The target was a bacterial polymerase beta nucleotidyltransferase domain-containing protein.

Target sequence: MSPELLESIVKRIVDGYNPDKIILFGSYAYGTPTEDSDLDLFIVKDDNRKSMDRFCEVMKILRDVKGVSIEPLVFTNEELKKRVGLEDDFILEIMNRGKVMCERSPGALHPG

Starting nanobody, numbered sequentially along its chain: EVQLVESGGGLVQAGGSLRLSCVASGIDFSMDLMAWYRQPPGNERDWVATIHRSTTHYADSVKGRFTVSRDNAKNTLYLQMNSLEPEDTATYYCWDYLEFIWGQGTLVTVSS

Predicted structure:
């Protein structure tokens, strides 16, 4: 997958869903991707819909994207905090080894 | 509505083995991203293992002793537990990352 296609996918999600963070994980981040590999994206947004509805919203935004199978996983900040507190190493690996593709500037960088 | 039902728990001597099952029911959905958690008596729920497609992840305390697998034809997630220790005593839950649902749990008691 080209860097240009990946950047386009991230931009579509930013423009259409406005998440707090997008993290690339799995084979495209720390593995050896093949043509059959899914593009694994971890997305953080405080969207109070059911998790499946958040997944479907992102897939709708990406419906016209061709040449890659995309698999978003959408957590709220509270859901992420809960999994981290439960020491879910799958989630911790994403947070520690994933490639941050987009992050909304947190207020802590420039606190008023 | 998706529902998860765990079974296979029971009383077992230290050093023994058990195989837990988690049967998923409801509308058609992917078993691509599922986990086992456990809650020891009087403690918080802890992550045990995750299966993501063909990739598995394990908590350090269970590596080499537990194996997670699934049978998509039966909509069933498995946890094979070998070389059980009293510290493995807990209620075991399956978790679906996409649907954000828990099963009801199955109790495993490991006696010394």
């Amino acid at each position: 997958m080209s860097p240009e296609l990946l950047e386009s996918i991230v931009k579509r999600i930013v423009d259409g869903y406005n998440p707090d963070k997008i993290i690339l994980f799995g084979s495209y981040a720390y593995g050896t991707p093949t043509e059959d590999s899914d593009l694994d994206l971890f997305i953080v947004k405080d969207d109070n819909r059911k998790s499946m509805d958040r997944f479907c919203e992102v897939m709708k935004i990406l419906r016209d994207v061709k040449g890659v199978s995309i698999e978003p996983l959408v957590f709220t900040n509270e859901e992420l905090k809960k999994r981290v507190g439960l020491e879910d190493d799958f989630i911790l690996e994403i947070m520690n080894r994933g490639k941050v593709m987009c992050e909304r500037s947190p207020g802590a960088l420039h606190p008023g | 509505e998706v529902q998860l039902v765990e079974s296979g728990g029971g009383l077992v001597q230290a050093g023994g083995s058990l195989r837990l099952s988690c049967v998923a029911s409801g509308i058609d959905f992917s078993m691509d991203l599922m986990a086992w958690y456990r809650q020891p008596p009087g403690n918080e729920r802890d992550w045990v293992a995750t299966i993501h497609r063909s990739t598995t992840h394990y908590a350090d305390s269970v590596k080499g002793r537990f194996t997670v697998s699934r049978d998509n034809a039966k909509n069933t997630l498995y946890l094979q537990m070998n070389s059980l220790e009293p510290e493995d005593t807990a209620t075991y839950y399956c978790w679906d990352y996409l649907e954000f649902i828990w099963g009801q749990g199955t109790l495993v008691t490991v006696s010394s």

All structures and binding effects described here were computed, not measured.

## Design 1: R53E

The binder's R53, in CDR2, formed salt bridges with the target's D38, D40 and E71. The predicted outcome of R53E was a large loss of binding. No reliable pose emerged for the variant. Glutamate would face an acidic cluster, probably turning attraction into repulsion, and the starting design remained the parent.

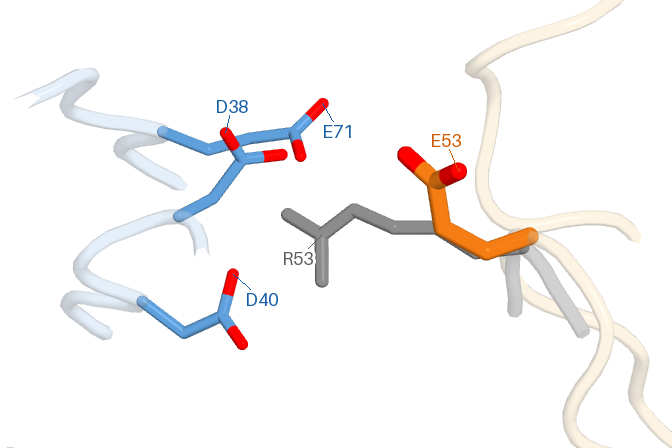
R53E overlaid on the parent's pose near the target's D38, D40 and E71, with the old side chain gray, the new one orange and target residues blue. Each close-up shows one of several predicted models, with close polar atoms joined by dashes; only those that persist from model to model count as bonds in the text.

## Design 2: L98E

L98, in the binder's CDR3, lay against the target's M52 and F55, and its backbone hydrogen-bonded to S51. In silico, the L98E variant's affinity fell far below the parent's. The complex could not be modelled with confidence. A carboxylate is costly to bury against methionine and phenylalanine, which likely explains the decline.

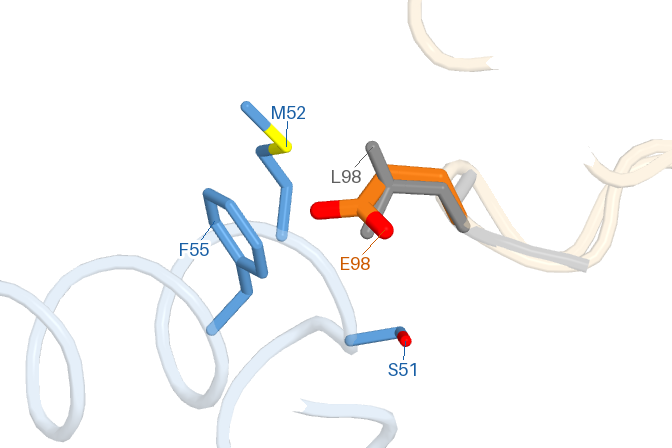
L98E overlaid on the parent's pose, with the target's S51, M52 and F55.

## Design 3: D32L

The binder's D32, in CDR1, sat close to a like charge, the target's E71. D32L was predicted to tighten the binder's hold. The leucine only grazed E71, so the benefit probably came more from removing repulsion than from new packing. This design became the parent.

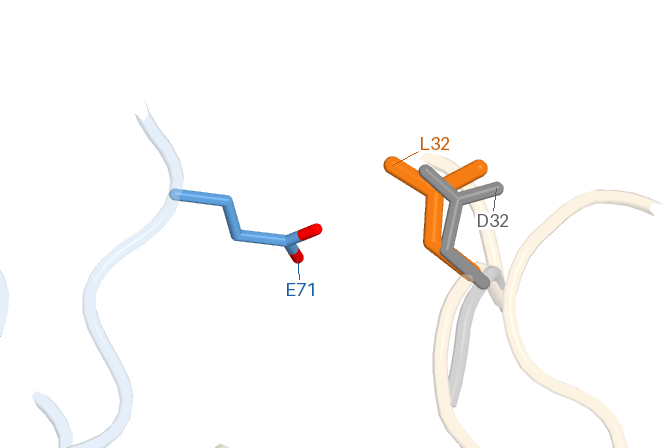
D32L beside the target's E71.

## Design 4: H57Y

H57, in the binder's CDR2, rested on the target's F90. The computed result of H57Y was a gain in binding. Tyrosine kept the F90 contact and also reached the target's E93, touching it and forming a hydrogen bond. The longer aromatic side chain apparently served both a nonpolar and an acidic neighbour. The swap was carried forward alongside D32L.

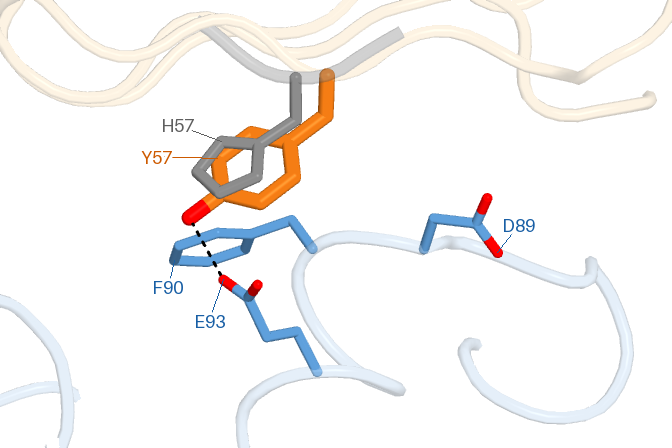
H57Y with the target's D89, F90 and E93.

## Design 5: L33F + Y57Q + F100P

The binder's L33 touched the target's L73 and F90, Y57 engaged F90 and E93, and F100 in CDR3 lay against S51, F75 and E79. With all three swapped, predicted affinity dropped steeply from the parent's.

F33 added a contact with the target's F25, but the binder's H52 lost both F25 and F90. Q57 kept the hydrogen bond to E93 without covering F90, and P100 merely brushed S51. Lost aromatic packing was a plausible cause, though no single swap could be blamed.

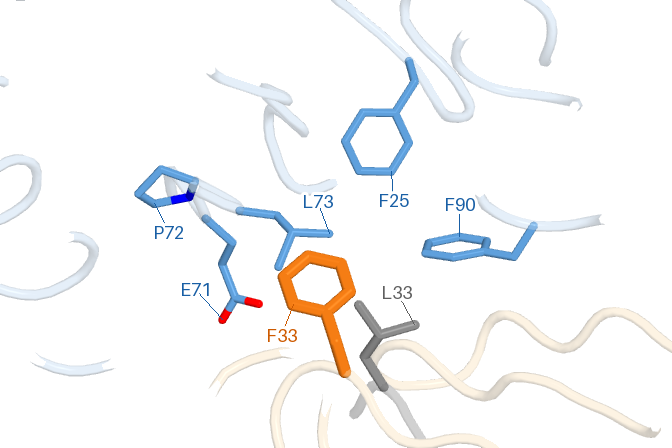
L33F among the target's F25, E71, P72, L73 and F90.

## Design 6: F29Y

F29, in the binder's CDR1, had no lasting contact with the target. F29Y left the modelled hold about as it was. Tyrosine found no steady partner either, so its hydroxyl presumably had little to contribute. The parent was retained.

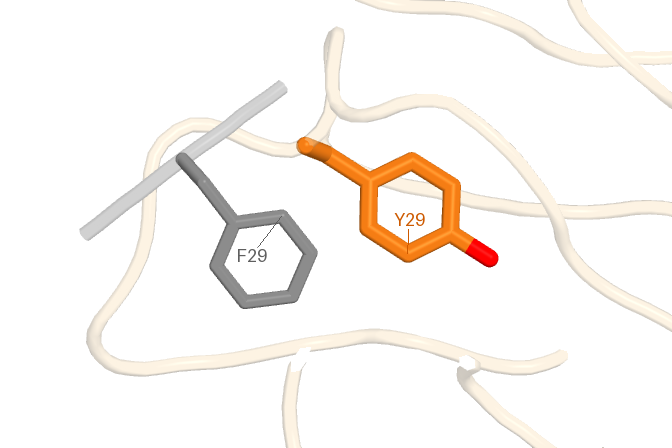
F29Y, with the old binder overlaid on the new pose and no target residue near enough to draw.

## Design 7: W95Y

The binder's W95, in CDR3, lay against the target's R83. W95Y brought a severe predicted loss of binding, and the variant had no dependable pose. Tryptophan offers arginine a broad ring face, which the smaller tyrosine may have failed to match. The indole might also have supported neighbouring binder residues.

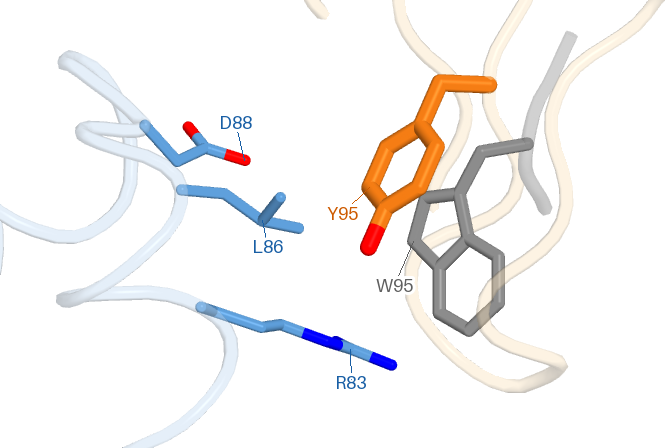
W95Y near the target's R83, L86 and D88.

## Design 8: T50L

T50, in the binder's CDR2, touched the target's F90. The computed affinity of T50L was far weaker than the parent's, and its placement on the target was uncertain. Although leucine generally suits an aromatic neighbour, this site may have needed threonine's small size or its hydroxyl, with the target's D88 nearby.

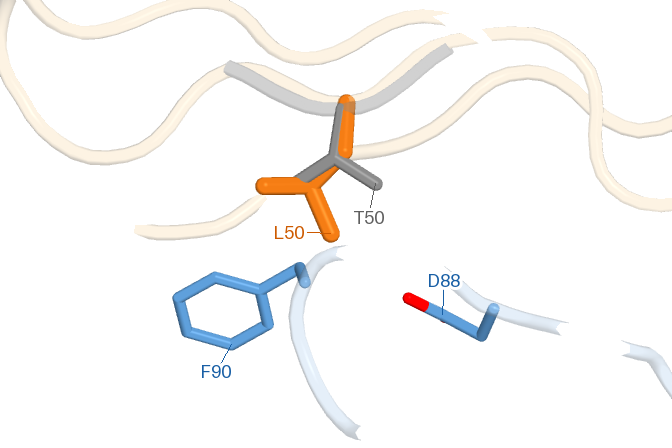
T50L overlaid on the parent's pose, with the target's D88 and F90.

## Design 9: R53F + Y58N + W95E

The binder's R53 paired with the target's D38, D40 and E71, Y58 in CDR2 skimmed D89, and W95 rested on R83. Together, the swaps were predicted to loosen the hold greatly.

The pose shifted, placing F53 against the target's F55 and leaving N58 without a steady contact. E95 formed a salt bridge with R83, while the binder's framework residues Y37 and W47 lost packing along the target's L86 to D88. The new ion pair evidently did not make up for the combined losses.

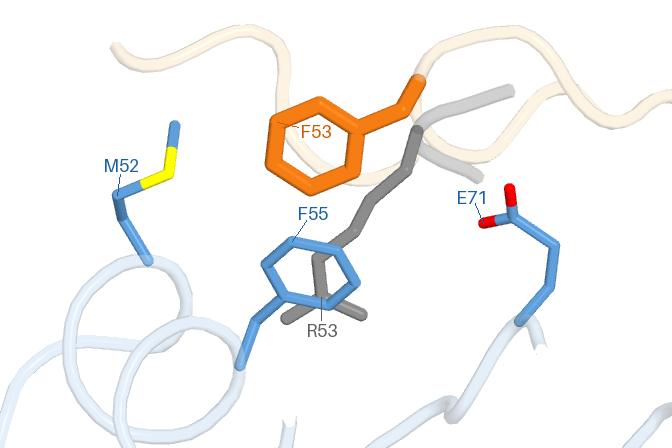
R53F with the target's M52, F55 and E71, the old binder overlaid on the new pose.

## Design 10: T50I

The binder's T50, next to the target's F90, was this time swapped for isoleucine, which shares its branching. The outcome in the model was a large loss of binding. I50 touched F90 and also D88, while the binder's W47 lost contact with the target's E87. As with leucine, a larger, nonpolar group beside a carboxylate seemed a poor substitute for a hydroxyl.

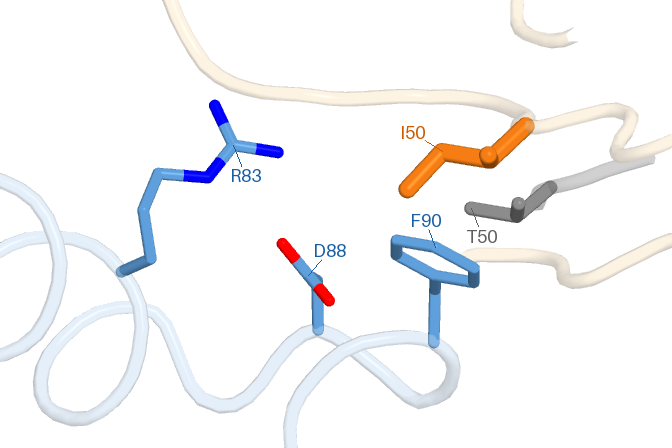
T50I with the target's R83, D88 and F90.

## Design 11: Y97I

In the parent, Y97 of the binder's CDR3 lay across the target's L73 and F75. Predicted affinity declined sharply with Y97I. Isoleucine reached only F75, and the binder's L33 also lost its contact with L73. The shorter, branched side chain probably could not cover this hydrophobic strand as tyrosine had.

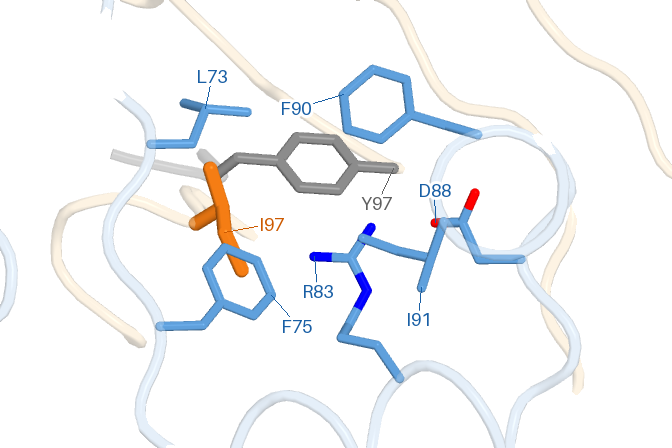
Y97I with target residues including L73, F75, D88 and F90.

## Design 12: L32E + T50L + Y57V

The binder's L32 grazed the target's E71, T50 touched F90, and Y57 engaged F90 and E93. The combination left the predicted hold much looser, with no trustworthy pose. T50L had been enough for such a loss by itself. Restoring an acid near E71 and shortening residue 57 may have added to it, but their effects could not be separated.

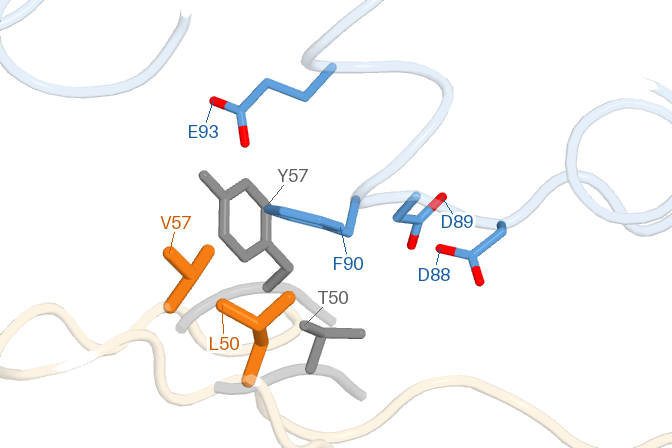
Y57V and T50L with the target's D88, D89, F90 and E93.

## Design 13: Y57T

The binder's Y57 covered the target's F90 and hydrogen-bonded to E93. The expected effect of Y57T was a loss of binding. Threonine made no steady target contact, although the binder's Y37 gained one with D88. A hydroxyl on so short a side chain probably could not reach E93, and no ring remained for F90.

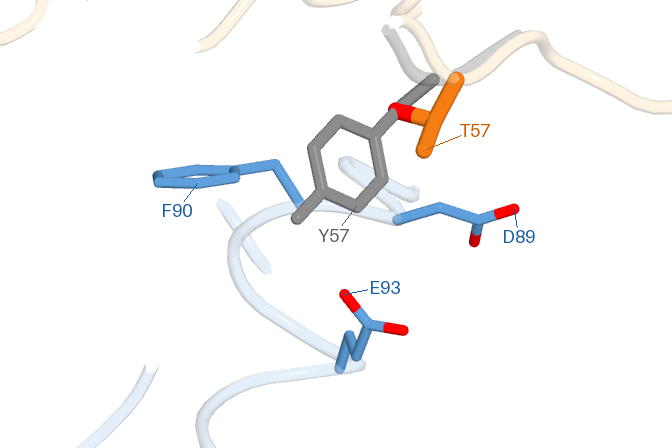
Y57T with the target's D89, F90 and E93.

## Design 14: H52Y + R53K + F100W

H52, in the binder's CDR2, touched the target's F25 and F90. R53 paired with D38, D40 and E71, and F100 lay against S51, F75 and E79. In silico, the triple variant's affinity improved over the parent's.

Y52 kept the histidine's contacts, added the target's L73 and D40, and hydrogen-bonded to D40. K53 retained the salt bridges to D38 and D40 but not E71. W100 had the same partners as phenylalanine, and the binder's L33 gained F75. Fuller packing with the positive charge preserved may explain the gain, though no swap was isolated. All three passed into the new parent.

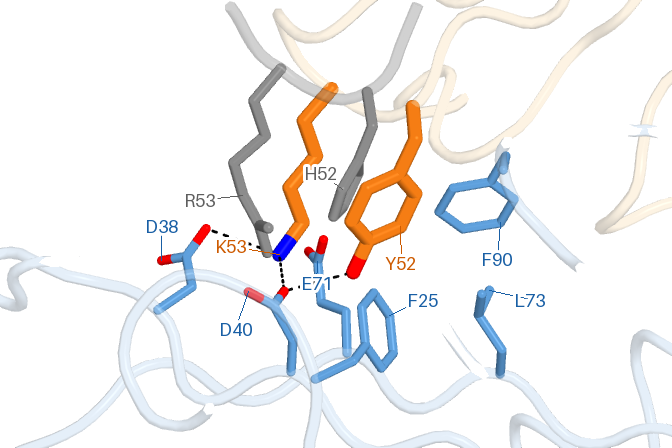
H52Y and R53K with target residues including F25, D38, D40, L73 and F90.

## Design 15: Y52F

The binder's Y52 touched the target's F25, D40, L73 and F90, with a hydrogen bond to D40. Y52F left the predicted hold essentially unchanged. Phenylalanine kept the packing and gave up only the hydrogen bond, suggesting that the ring mattered more than the hydroxyl. The parent kept Y52.

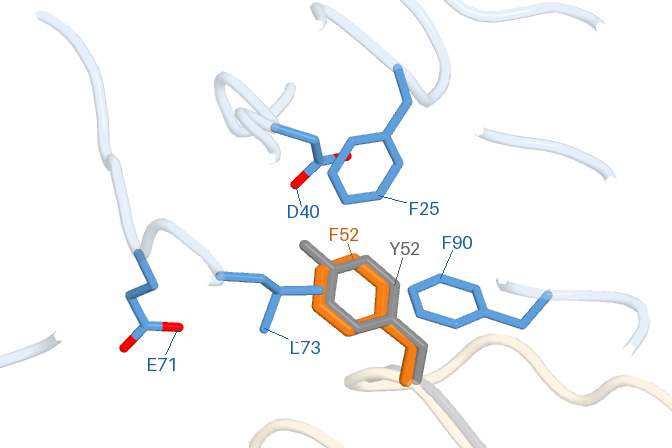
Y52F among the target's F25, D40, E71, L73 and F90.

## Design 16: A35V + Y52N + Y97F

The binder's A35, in CDR1, had no steady target contact, whereas Y52 sat among the target's F25, D40, L73 and F90. Y97 covered L73 and F75 and hydrogen-bonded to the backbone of V74, while its own backbone bonded to S51. The predicted result was a major loss of binding.

No convincing pose was found. Losing the ring at 52, losing the hydroxyl at 97 or crowding the binder at 35 could each have contributed.

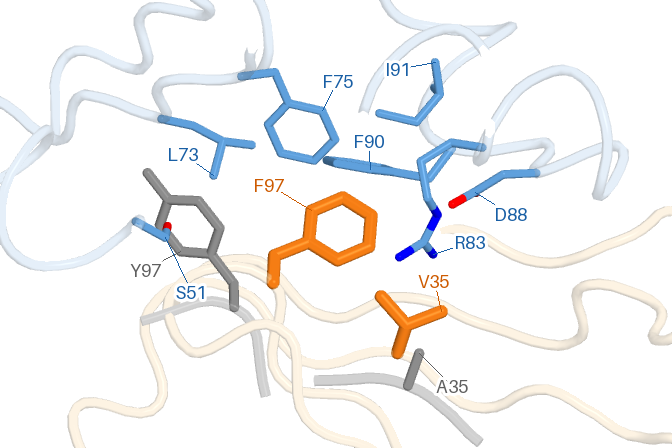
Y97F and A35V with target residues including S51, L73, F75 and D88.

## Design 17: K53S + Y97F + W100F

The binder's K53 paired with the target's D38 and D40, Y97 engaged S51 and the L73 to F75 strand, and W100 touched S51, F75 and E79. This variant's modelled affinity was far below the parent's.

S53 had no lasting partner. F97 lost the hydrogen bonds and the L73 contact, lying against F75 and R83 instead, while F100 kept tryptophan's partners. The binder's L32 and L33 also lost contacts. The missing salt bridges and the changes at 97 were the likeliest causes, in unknown proportion.

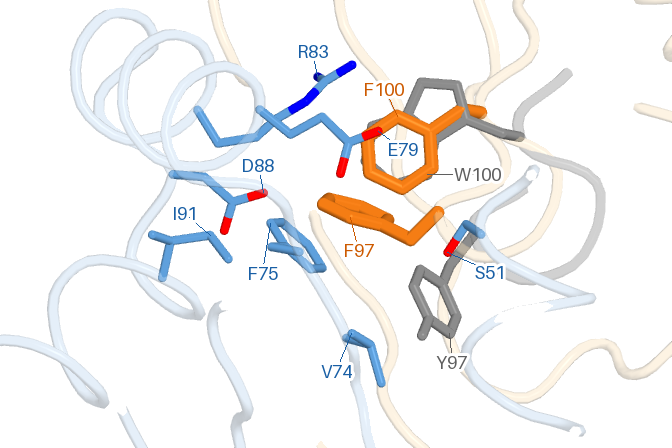
Y97F and W100F with target residues including S51, V74, F75, E79 and R83.

## Design 18: K53D + Y57W + E99N

The binder's K53 formed salt bridges with the target's D38 and D40, Y57 engaged D89, F90 and E93, and E99 in CDR3 only brushed M52. The swaps left the computed hold far looser.

D53 put a negative charge beside the target's D38. W57 kept the F90 contact and the hydrogen bond to E93, and N99 remained marginal. Charge reversal was the most plausible cause, echoing R53E, so the result said little about tryptophan at 57.

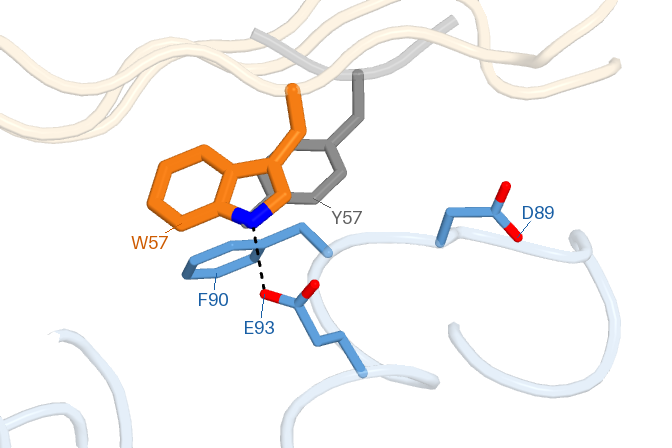
Y57W with the target's D89, F90 and E93.

## The final design

Design 14 was the best overall. It carried D32L + H52Y + R53K + H57Y + F100W, had a confidently modelled interface, and was predicted to bind far better than the starting nanobody.

Final sequence: EVQLVESGGGLVQAGGSLRLSCVASGIDFSMLLMAWYRQPPGNERDWVATIYKSTTYYADSVKGRFTVSRDNAKNTLYLQMNSLEPEDTATYYCWDYLEWIWGQGTLVTVSS

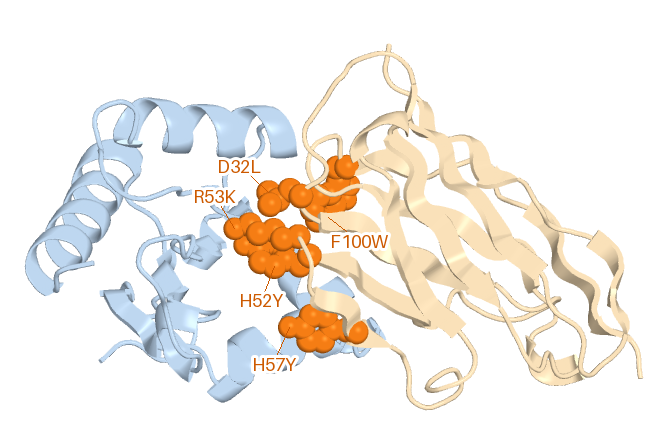
The final complex, with the target pale blue, the binder pale orange and side chains that differ from the start as orange spheres.

## What the target wanted

The predictions favoured a positive charge at binder position 53, lysine or arginine, facing the target's D38 and D40. At 32, near the target's E71, they preferred leucine to an acid.

They also favoured broad coverage of the target's F25, L73, F75 and F90. The binder supplied this through L33, tyrosine or phenylalanine at 52, Y97, and Y57, which also reached the target's E93. An aromatic residue at 100 lay against the target's F75 and E79, though tryptophan's advantage there was never isolated.

Elsewhere, the preferred binder residues were the nonpolar L98 against the target's M52 and F55, the broad W95 against R83, and the small, polar T50, which hydrogen-bonded to D88 in the final model. The binder's Y37 and W47 lined the target's R83 to D89 stretch but were never varied.

The predictions argued against acids at binder positions 32, 53 and 98, larger aliphatic residues at 50, and smaller side chains at 57, 95 and 97.